Client: A tryptophan near the C-terminus stands out at this site on a bacterial GNAT family N-acetyltransferase. I have a nanobody designed against it.

Target: MVSNNGFQAGIWYRGDLAGIIGLHSMDSTNKSTSIGYWLGEGHQGKGIMTKVTKALVEYIFTELNLNRVEIRCAENNYKSRAIPERLGFTKEGTLRETEWLYDHYVNHIVYGMVASQWKGHKR

Starting nanobody: QVQLVESGGGLVQAEGSLRLSCLVSGDVDVSLAMGWYRQAPGKQREFVARINAFGGTEYADSVRGRFTISKDNSKKTLYLQMGSLQPEDTAVYYCRLLSDGDYWGQGTQVTVSS

Here is the predicted structure of the unmutated complex.
């Protein structure tokens, strides 16, 4: 079976690269994926990544028909964590010591949204 | 200046109902996630309910089935309909909006007598 590794796209604002966003670890069997992003310096706090992430979540549920979207953020990266929190993702837990960073391990916070939670009141 | 102002709290008998409102004023994006939190005396503030940026809702297990969160973006108002109230629901209830900042209301007291 050929593994689907997702894609990445650049986000351009007024001619500058504002950030990168993409899908990782696409699991077509279990209908789940994760969103990863990087915010360009000088464009942090402008709300661009929140808007783009919101649009990508819409696309994942409407066009890709997946069941689950996940965002993992380093525990102390409050700017990255703010994006799923602004969108109302569920904080599902902490992956302890999941990344070695220079000279120590760091924890990751797992944020999730499932399709049943996504629009809950469609009817 | 962004402000969140809760109203609708008060004293109510057990099994009663209350409806809380949170009016948002100022230049802020109310389409993002909003929620209700509560703090009982001597306890840490705890999550009650959230409505996400897509319209879906989530509830703490202790209130699921009894409370209903809703929002009217045109009126910039978040609501919490609380039914089957119990003394354990007694707390100060806070409205929250996470947008370009982390905004909280000053809270409204809910007291449920037995």
């Amino acid at each position: 079976m050929v593994s689907n590794n997702g894609f990445q796209a650049g986000i351009w604002y007024r001619g500058d690269l504002a950030g990168i966003i993409g899908l990782h670890s696409m699991d077509s069997t279990n209908k789940s994926t994760s969103i990863g992003y990087w915010l360009g310096e000088g464009h942090q706090g402008k709300g661009i990544m929140t808007k783009v992430t919101k649009a990508l979540v819409e696309y994942i549920f409407t066009e890709l028909n997946l069941n689950r979207v996940e965002i993992r953020c380093a525990e102390n990266n409050y700017k990255s964590r703010a994006i799923p929190e602004r969108l109302g993702f569920t904080k599902e837990g902490t992956l302890r010591e999941t990344e070695w960073l220079y000279d120590h391990y760091v924890n990751h916070i797992v944020y999730g949204m499932v399709a049943s939670q996504w629009k809950g009141h469609k009817r | 200046q962004v402000q969140l102002v809760e109203s609708g709290g008060g004293l109510v008998q057990a099994e009663g109902s209350l409806r809380l409102s949170c009016l948002v004023s100022g230049d802020v994006d109310v389409s993002l996630a909003m929620g209700w939190y509560r703090q009982a005396p001597g306890k840490q503030r705890e999550f009650v309910a959230r409505i996400n940026a897509f319209g879906g809702t989530e509830y703490a297990d202790s209130v699921r089935g009894r409370f209903t969160i809703s929002k009217d973006n045109s009126k910039k108002t978040l609501y919490l309909q609380m039914g089957s109230l119990q003394p354990e629901d007694t707390a100060v209830y806070y409205c929250r909006l996470l947008s370009d900042g982390d905004y909280w209301g000053q809270g409204t007291q809910v007291t449920v007598s037995s």

Consultant: That is the target's Trp118, in a short helix. Its other landmarks are helical Lys54, the Glu85 to Leu87 helix segment, Gly88 in the following loop, and Thr90 and Met113 on strands. The nanobody reaches them with all three CDRs, mostly CDR2. Numbering is sequential along each chain, with no antibody scheme. Every structure and binding change here is computed, and none is confirmed by measurement. Each mutant is compared with the reference, the best design so far.

Client: Say we engineer G55A into the binder. Gain, loss, or no real change?

Consultant: A large predicted loss. The binder's Gly55, in CDR2, only grazes the target's Trp118, Lys119 and His121, yet alanine leaves no reliable binding pose. The loop may need a backbone shape that glycine adopts easily.

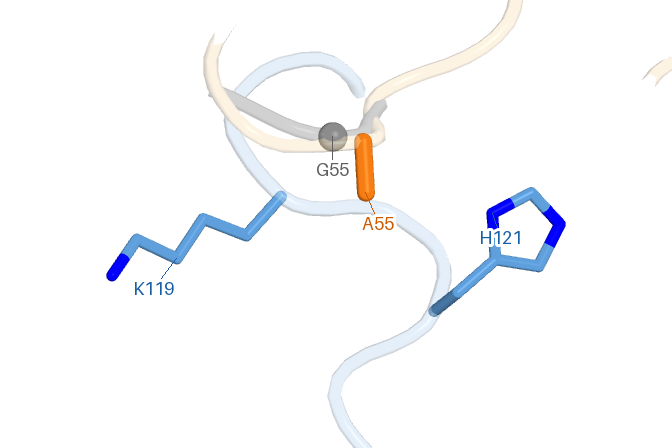
G55A overlaid on the reference pose near target Lys119 and His121, with the old side chain gray, the new one orange and target residues blue. Dashes in these pictures mark polar contacts in a single prediction; the description keeps to bonds found in a majority of the models.

Client: Is F54M a gain-of-affinity replacement?

Consultant: No, predicted affinity falls sharply. Phe54 in CDR2 rests against the target's Lys54, Val57, Glu58, Met113 and Trp118. Methionine is also hydrophobic, but the mutant cannot be placed with confidence, and the contacts don't say why.

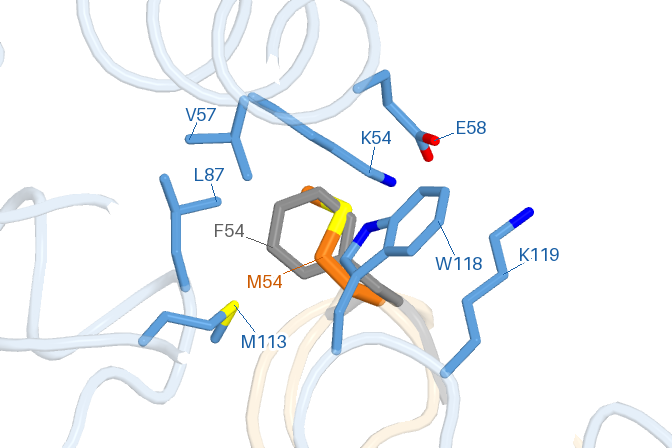
F54M overlaid on the reference pose among target Lys54, Val57, Glu58, Met113 and Trp118.

Client: Does R50L sacrifice binding strength?

Consultant: Yes, a great deal, by prediction. The binder's Arg50, at the start of CDR2, lies against the target's Gly88. With leucine the pose is uncertain; a shorter, uncharged side chain may cover that backbone poorly.

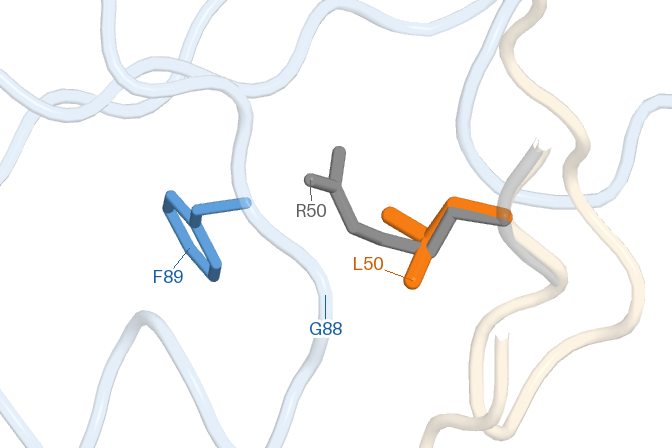
R50L overlaid on the reference pose beside target Gly88 and Phe89.

Client: Does T57S leave affinity intact?

Consultant: Predicted affinity actually increases. Serine keeps the hydroxyl and drops a methyl at this CDR2 position. Both residues merely brush the target's Gln117, so the contacts don't explain the gain. T57S joins the reference.

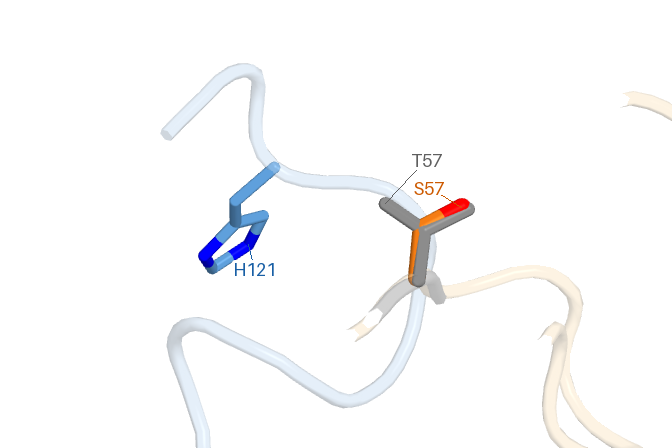
T57S with target His121.

Client: How does G55R alter the interaction?

Consultant: The modelled interaction is greatly diminished. Where glycine skimmed the target's Trp118 and Lys119, Arg55 forms a backbone hydrogen bond with Trp118. But the binder's Asn52 loses target Met113, and its Phe54 loses target Lys54 and Val57. Accommodating a side chain seems to displace the loop.

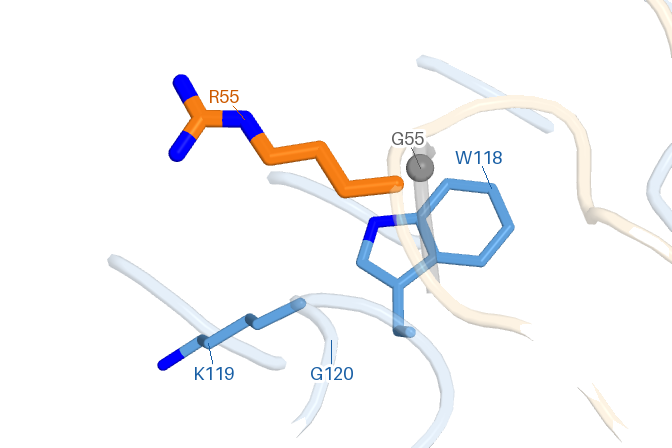
G55R beside target Trp118, Lys119 and Gly120.

Client: Suppose we make A33D. Gain, loss, or neither?

Consultant: A heavy computed loss, with no dependable pose. Ala33 in CDR1 hydrogen-bonds to the target's Arg86, backbone to backbone. Such a close approach probably leaves little room for a carboxylate, which is also costly to shield from water.

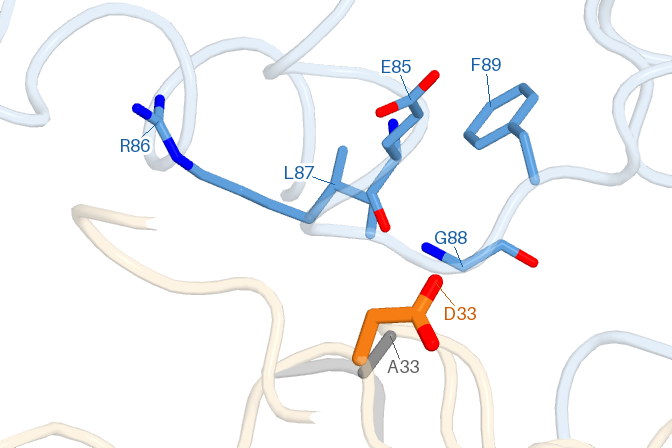
A33D overlaid on the reference pose along target Glu85 to Phe89.

Client: Does F54Q gain affinity?

Consultant: No, it is predicted to lose a lot. The reference's ring meets its earlier partners and also target Leu87. Polar glutamine may suit that partly hydrophobic patch badly, though without a trustworthy pose this is a guess.

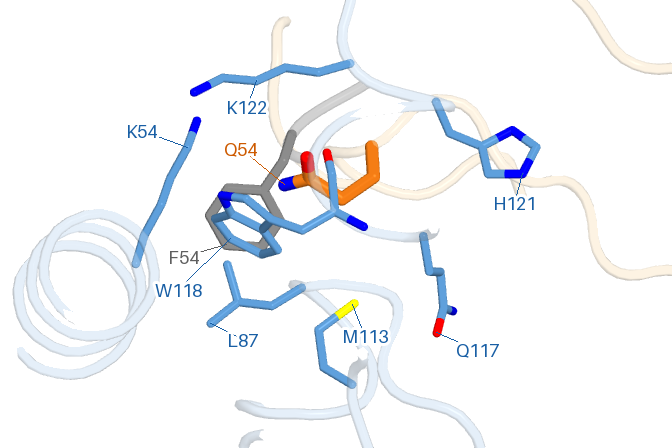
F54Q near target Lys54, Leu87, Met113 and Trp118.

Client: Does G56Y cost binding strength?

Consultant: Yes, predicted strength declines. Gly56 in CDR2 shares a backbone hydrogen bond with the target's Trp118; tyrosine gives that up and leans on Gln117. The binder's Leu32 picks up target Thr50, but its Asn52 loses Met113 and its Glu58 loses a hydrogen bond to Thr90. The ring appears to shift the binder's seating.

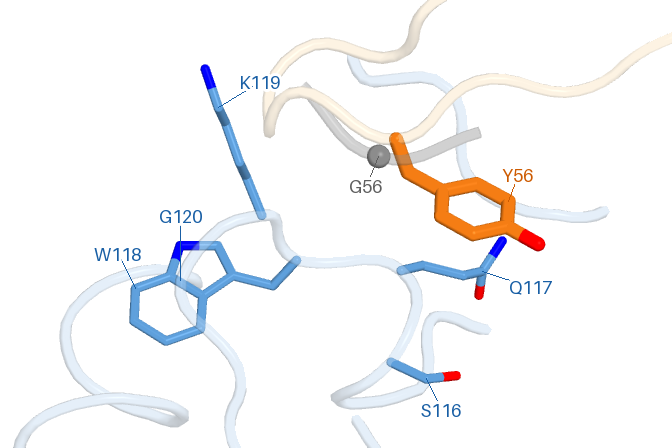
G56Y along target Ser116 to Gly120.

Client: Is affinity intact after F54A?

Consultant: It rises, in the prediction. Alanine gives up the ring's broad contact, touching just the target's Trp118 and Lys119. Meanwhile the binder's Asn52 now packs against Trp118, and the backbone of its Ala53 hydrogen-bonds to target Lys54. Removing bulk plausibly lets the loop settle closer. The reference now carries F54A/T57S.

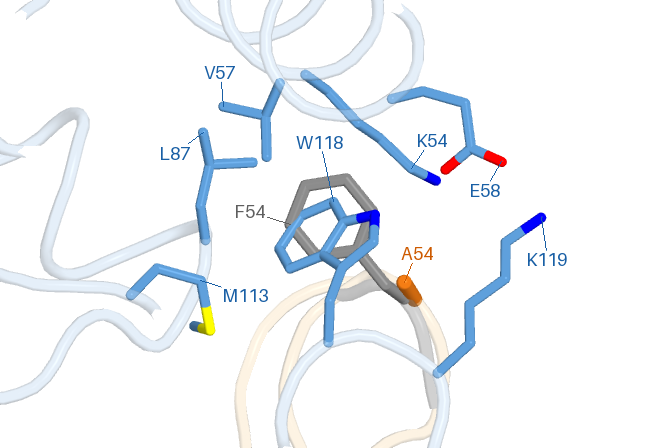
F54A among target Lys54, Val57, Glu58, Leu87, Trp118 and Lys119.

Client: What does A53F do to the interaction?

Consultant: It severely weakens the computed interaction, leaving no convincing pose. Ala53 in CDR2 nestles against the target's Lys54 and Leu87, hydrogen-bonding to both through its own backbone. A phenyl ring likely cannot fit there.

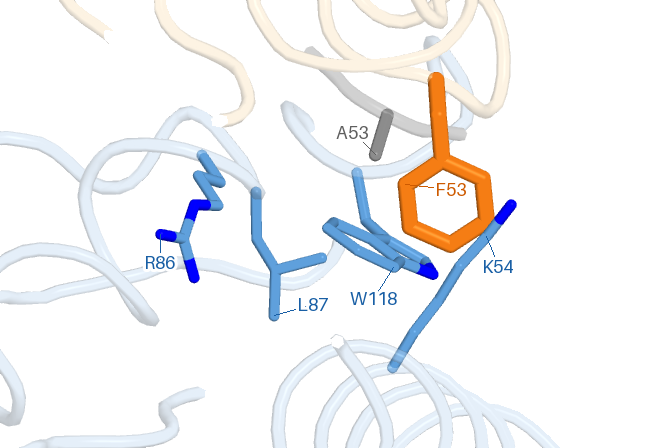
A53F overlaid on the reference pose near target Lys54, Arg86, Leu87 and Trp118.

Client: Say we introduce L32I. Gain, loss, or no real change?

Consultant: A predicted loss. Either side chain at this CDR1 position lies against the target's Arg86, and the binder's Glu58 even adds a hydrogen bond to target Gln117. The contacts don't account for it; branching nearer the backbone may fit less well.

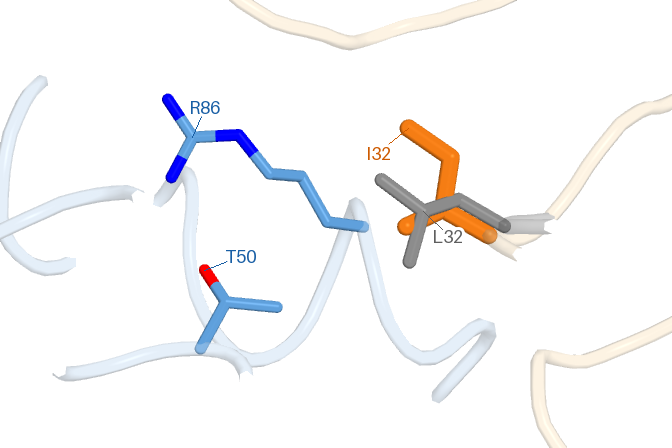
L32I with target Thr50 and Arg86.

Client: Is G55V a gain-of-affinity replacement?

Consultant: No, expected affinity drops steeply, and the pose is unresolved. Glycine here hardly meets the target's Trp118. With alanine, arginine and valine all faring badly, I infer that its value lies in loop geometry.

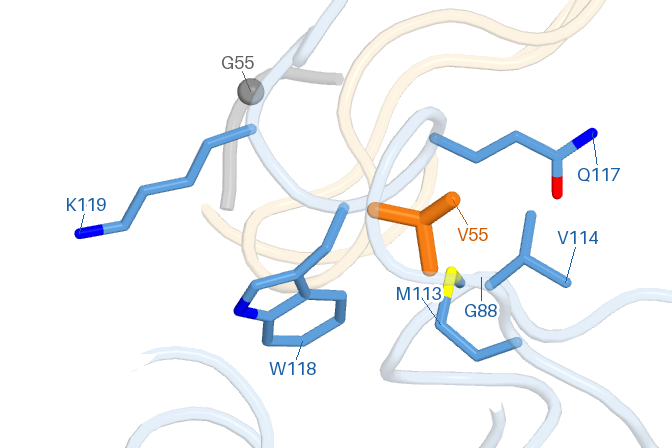
G55V overlaid on the reference pose near target Met113, Gln117, Trp118 and Lys119.

Client: Does R50I sacrifice strength?

Consultant: Yes, much of the predicted strength. Arginine's contact with target Gly88 gives way to an unreliable pose, as with leucine. Its reach or its charge may matter, and these mutants cannot separate the two.

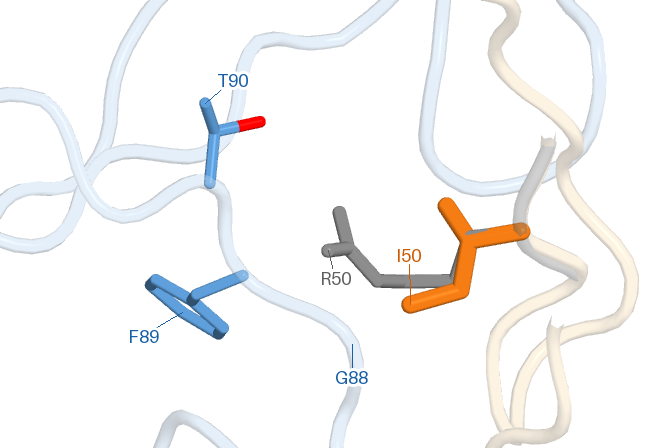
R50I overlaid on the reference pose beside target Gly88, Phe89 and Thr90.

Client: Does E58K leave affinity intact?

Consultant: No, modelled affinity drops. The binder's Glu58, in CDR2, both touches and hydrogen-bonds to the target's Thr90. Lysine keeps only the touch. A carboxylate can accept a hydrogen bond and lysine's ammonium cannot, which likely contributes.

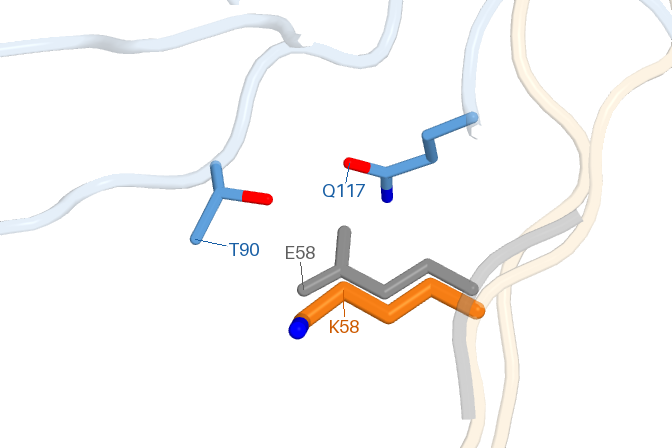
E58K with target Thr90 and Gln117.

Client: How does L98Y alter the interaction?

Consultant: It leaves the predicted interaction essentially unaltered. Leu98 in CDR3 sits against the target's Glu85, and tyrosine reaches Arg86 as well. There seems to be room for a ring but little reward, so leucine stays.

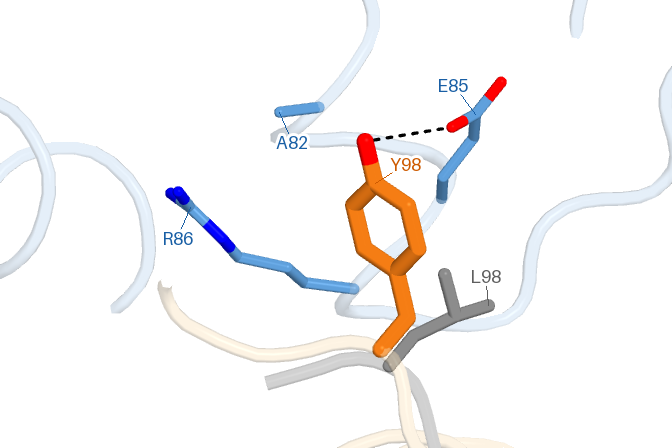
L98Y with target Ala82, Glu85 and Arg86.

Client: And if we engineer in A54Y: gain, loss, or neither?

Consultant: A large computed loss. Alanine tucks against the target's Trp118 and Lys119, whereas tyrosine yields no credible pose. Crowding would fit alanine's advantage, though it doesn't explain why phenylalanine fares better than methionine or glutamine.

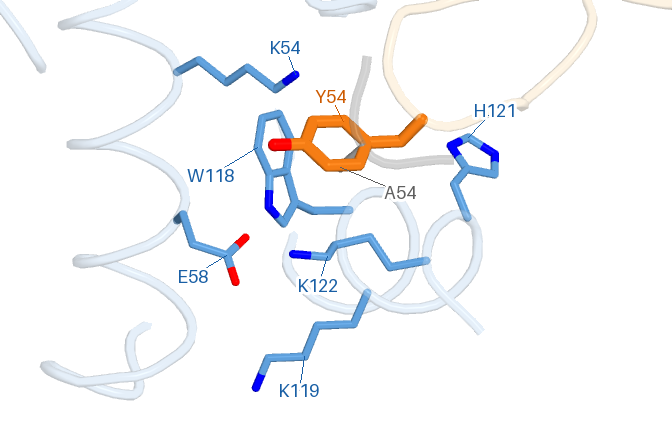
A54Y near target Lys54, Glu58, Trp118 and Lys119.

Client: Does G56D improve affinity?

Consultant: No, predicted affinity is far lower and the pose is in doubt. As with tyrosine, a side chain probably disturbs the close approach behind glycine's backbone bond to the target's Trp118.

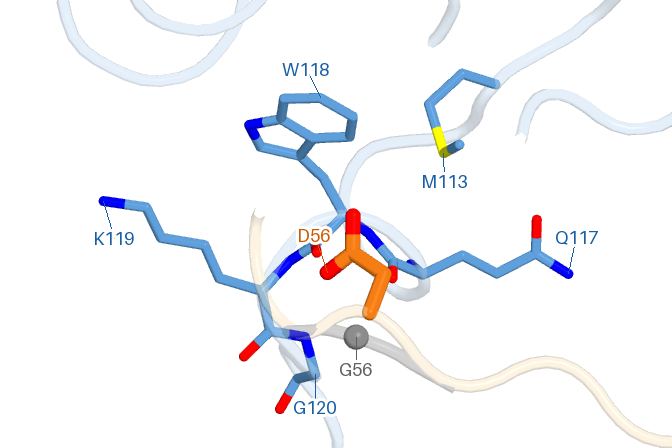
G56D overlaid on the reference pose near target Met113 and Gln117 to Gly120.

Client: Which design comes out best overall?

Consultant: F54A/T57S. It is predicted to bind far better than the start, with a confidently modelled interface.

Final nanobody: QVQLVESGGGLVQAEGSLRLSCLVSGDVDVSLAMGWYRQAPGKQREFVARINAAGGSEYADSVRGRFTISKDNSKKTLYLQMGSLQPEDTAVYYCRLLSDGDYWGQGTQVTVSS

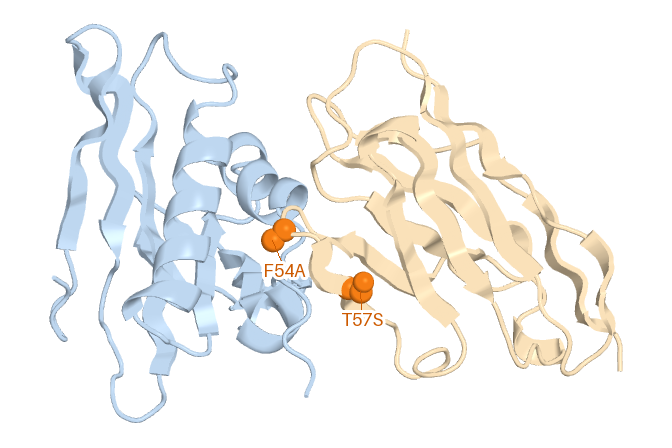
The final complex, target pale blue and binder pale orange, with the side chains changed from the start as orange spheres.

Client: What does this target want from a binder?

Consultant: The predictions favor a compact CDR2 that brings its backbone close to the target. That means alanine at binder position 53, against target Lys54 and Leu87, and alanine at 54, against Trp118 and Lys119. Glycine is preferred at 55 and at 56, which bonds to Trp118, and serine edges out threonine at 57. The binder's Asn52, never varied, hydrogen-bonds to the backbone of target Gln117 and Trp118.

Alongside these, the predictions favor the binder's long, charged Arg50 over target Gly88, and its hydrogen-bonding Glu58 at target Thr90. The target's Arg86 is held by Leu32 and by the backbones of Ala33 and Ser99, while binder position 98 takes leucine or tyrosine.

They argue against bulk at binder positions 53 and 54, side chains at 55 and 56, branched hydrophobic residues at 50, aspartate at 33, isoleucine at 32 and lysine at 58.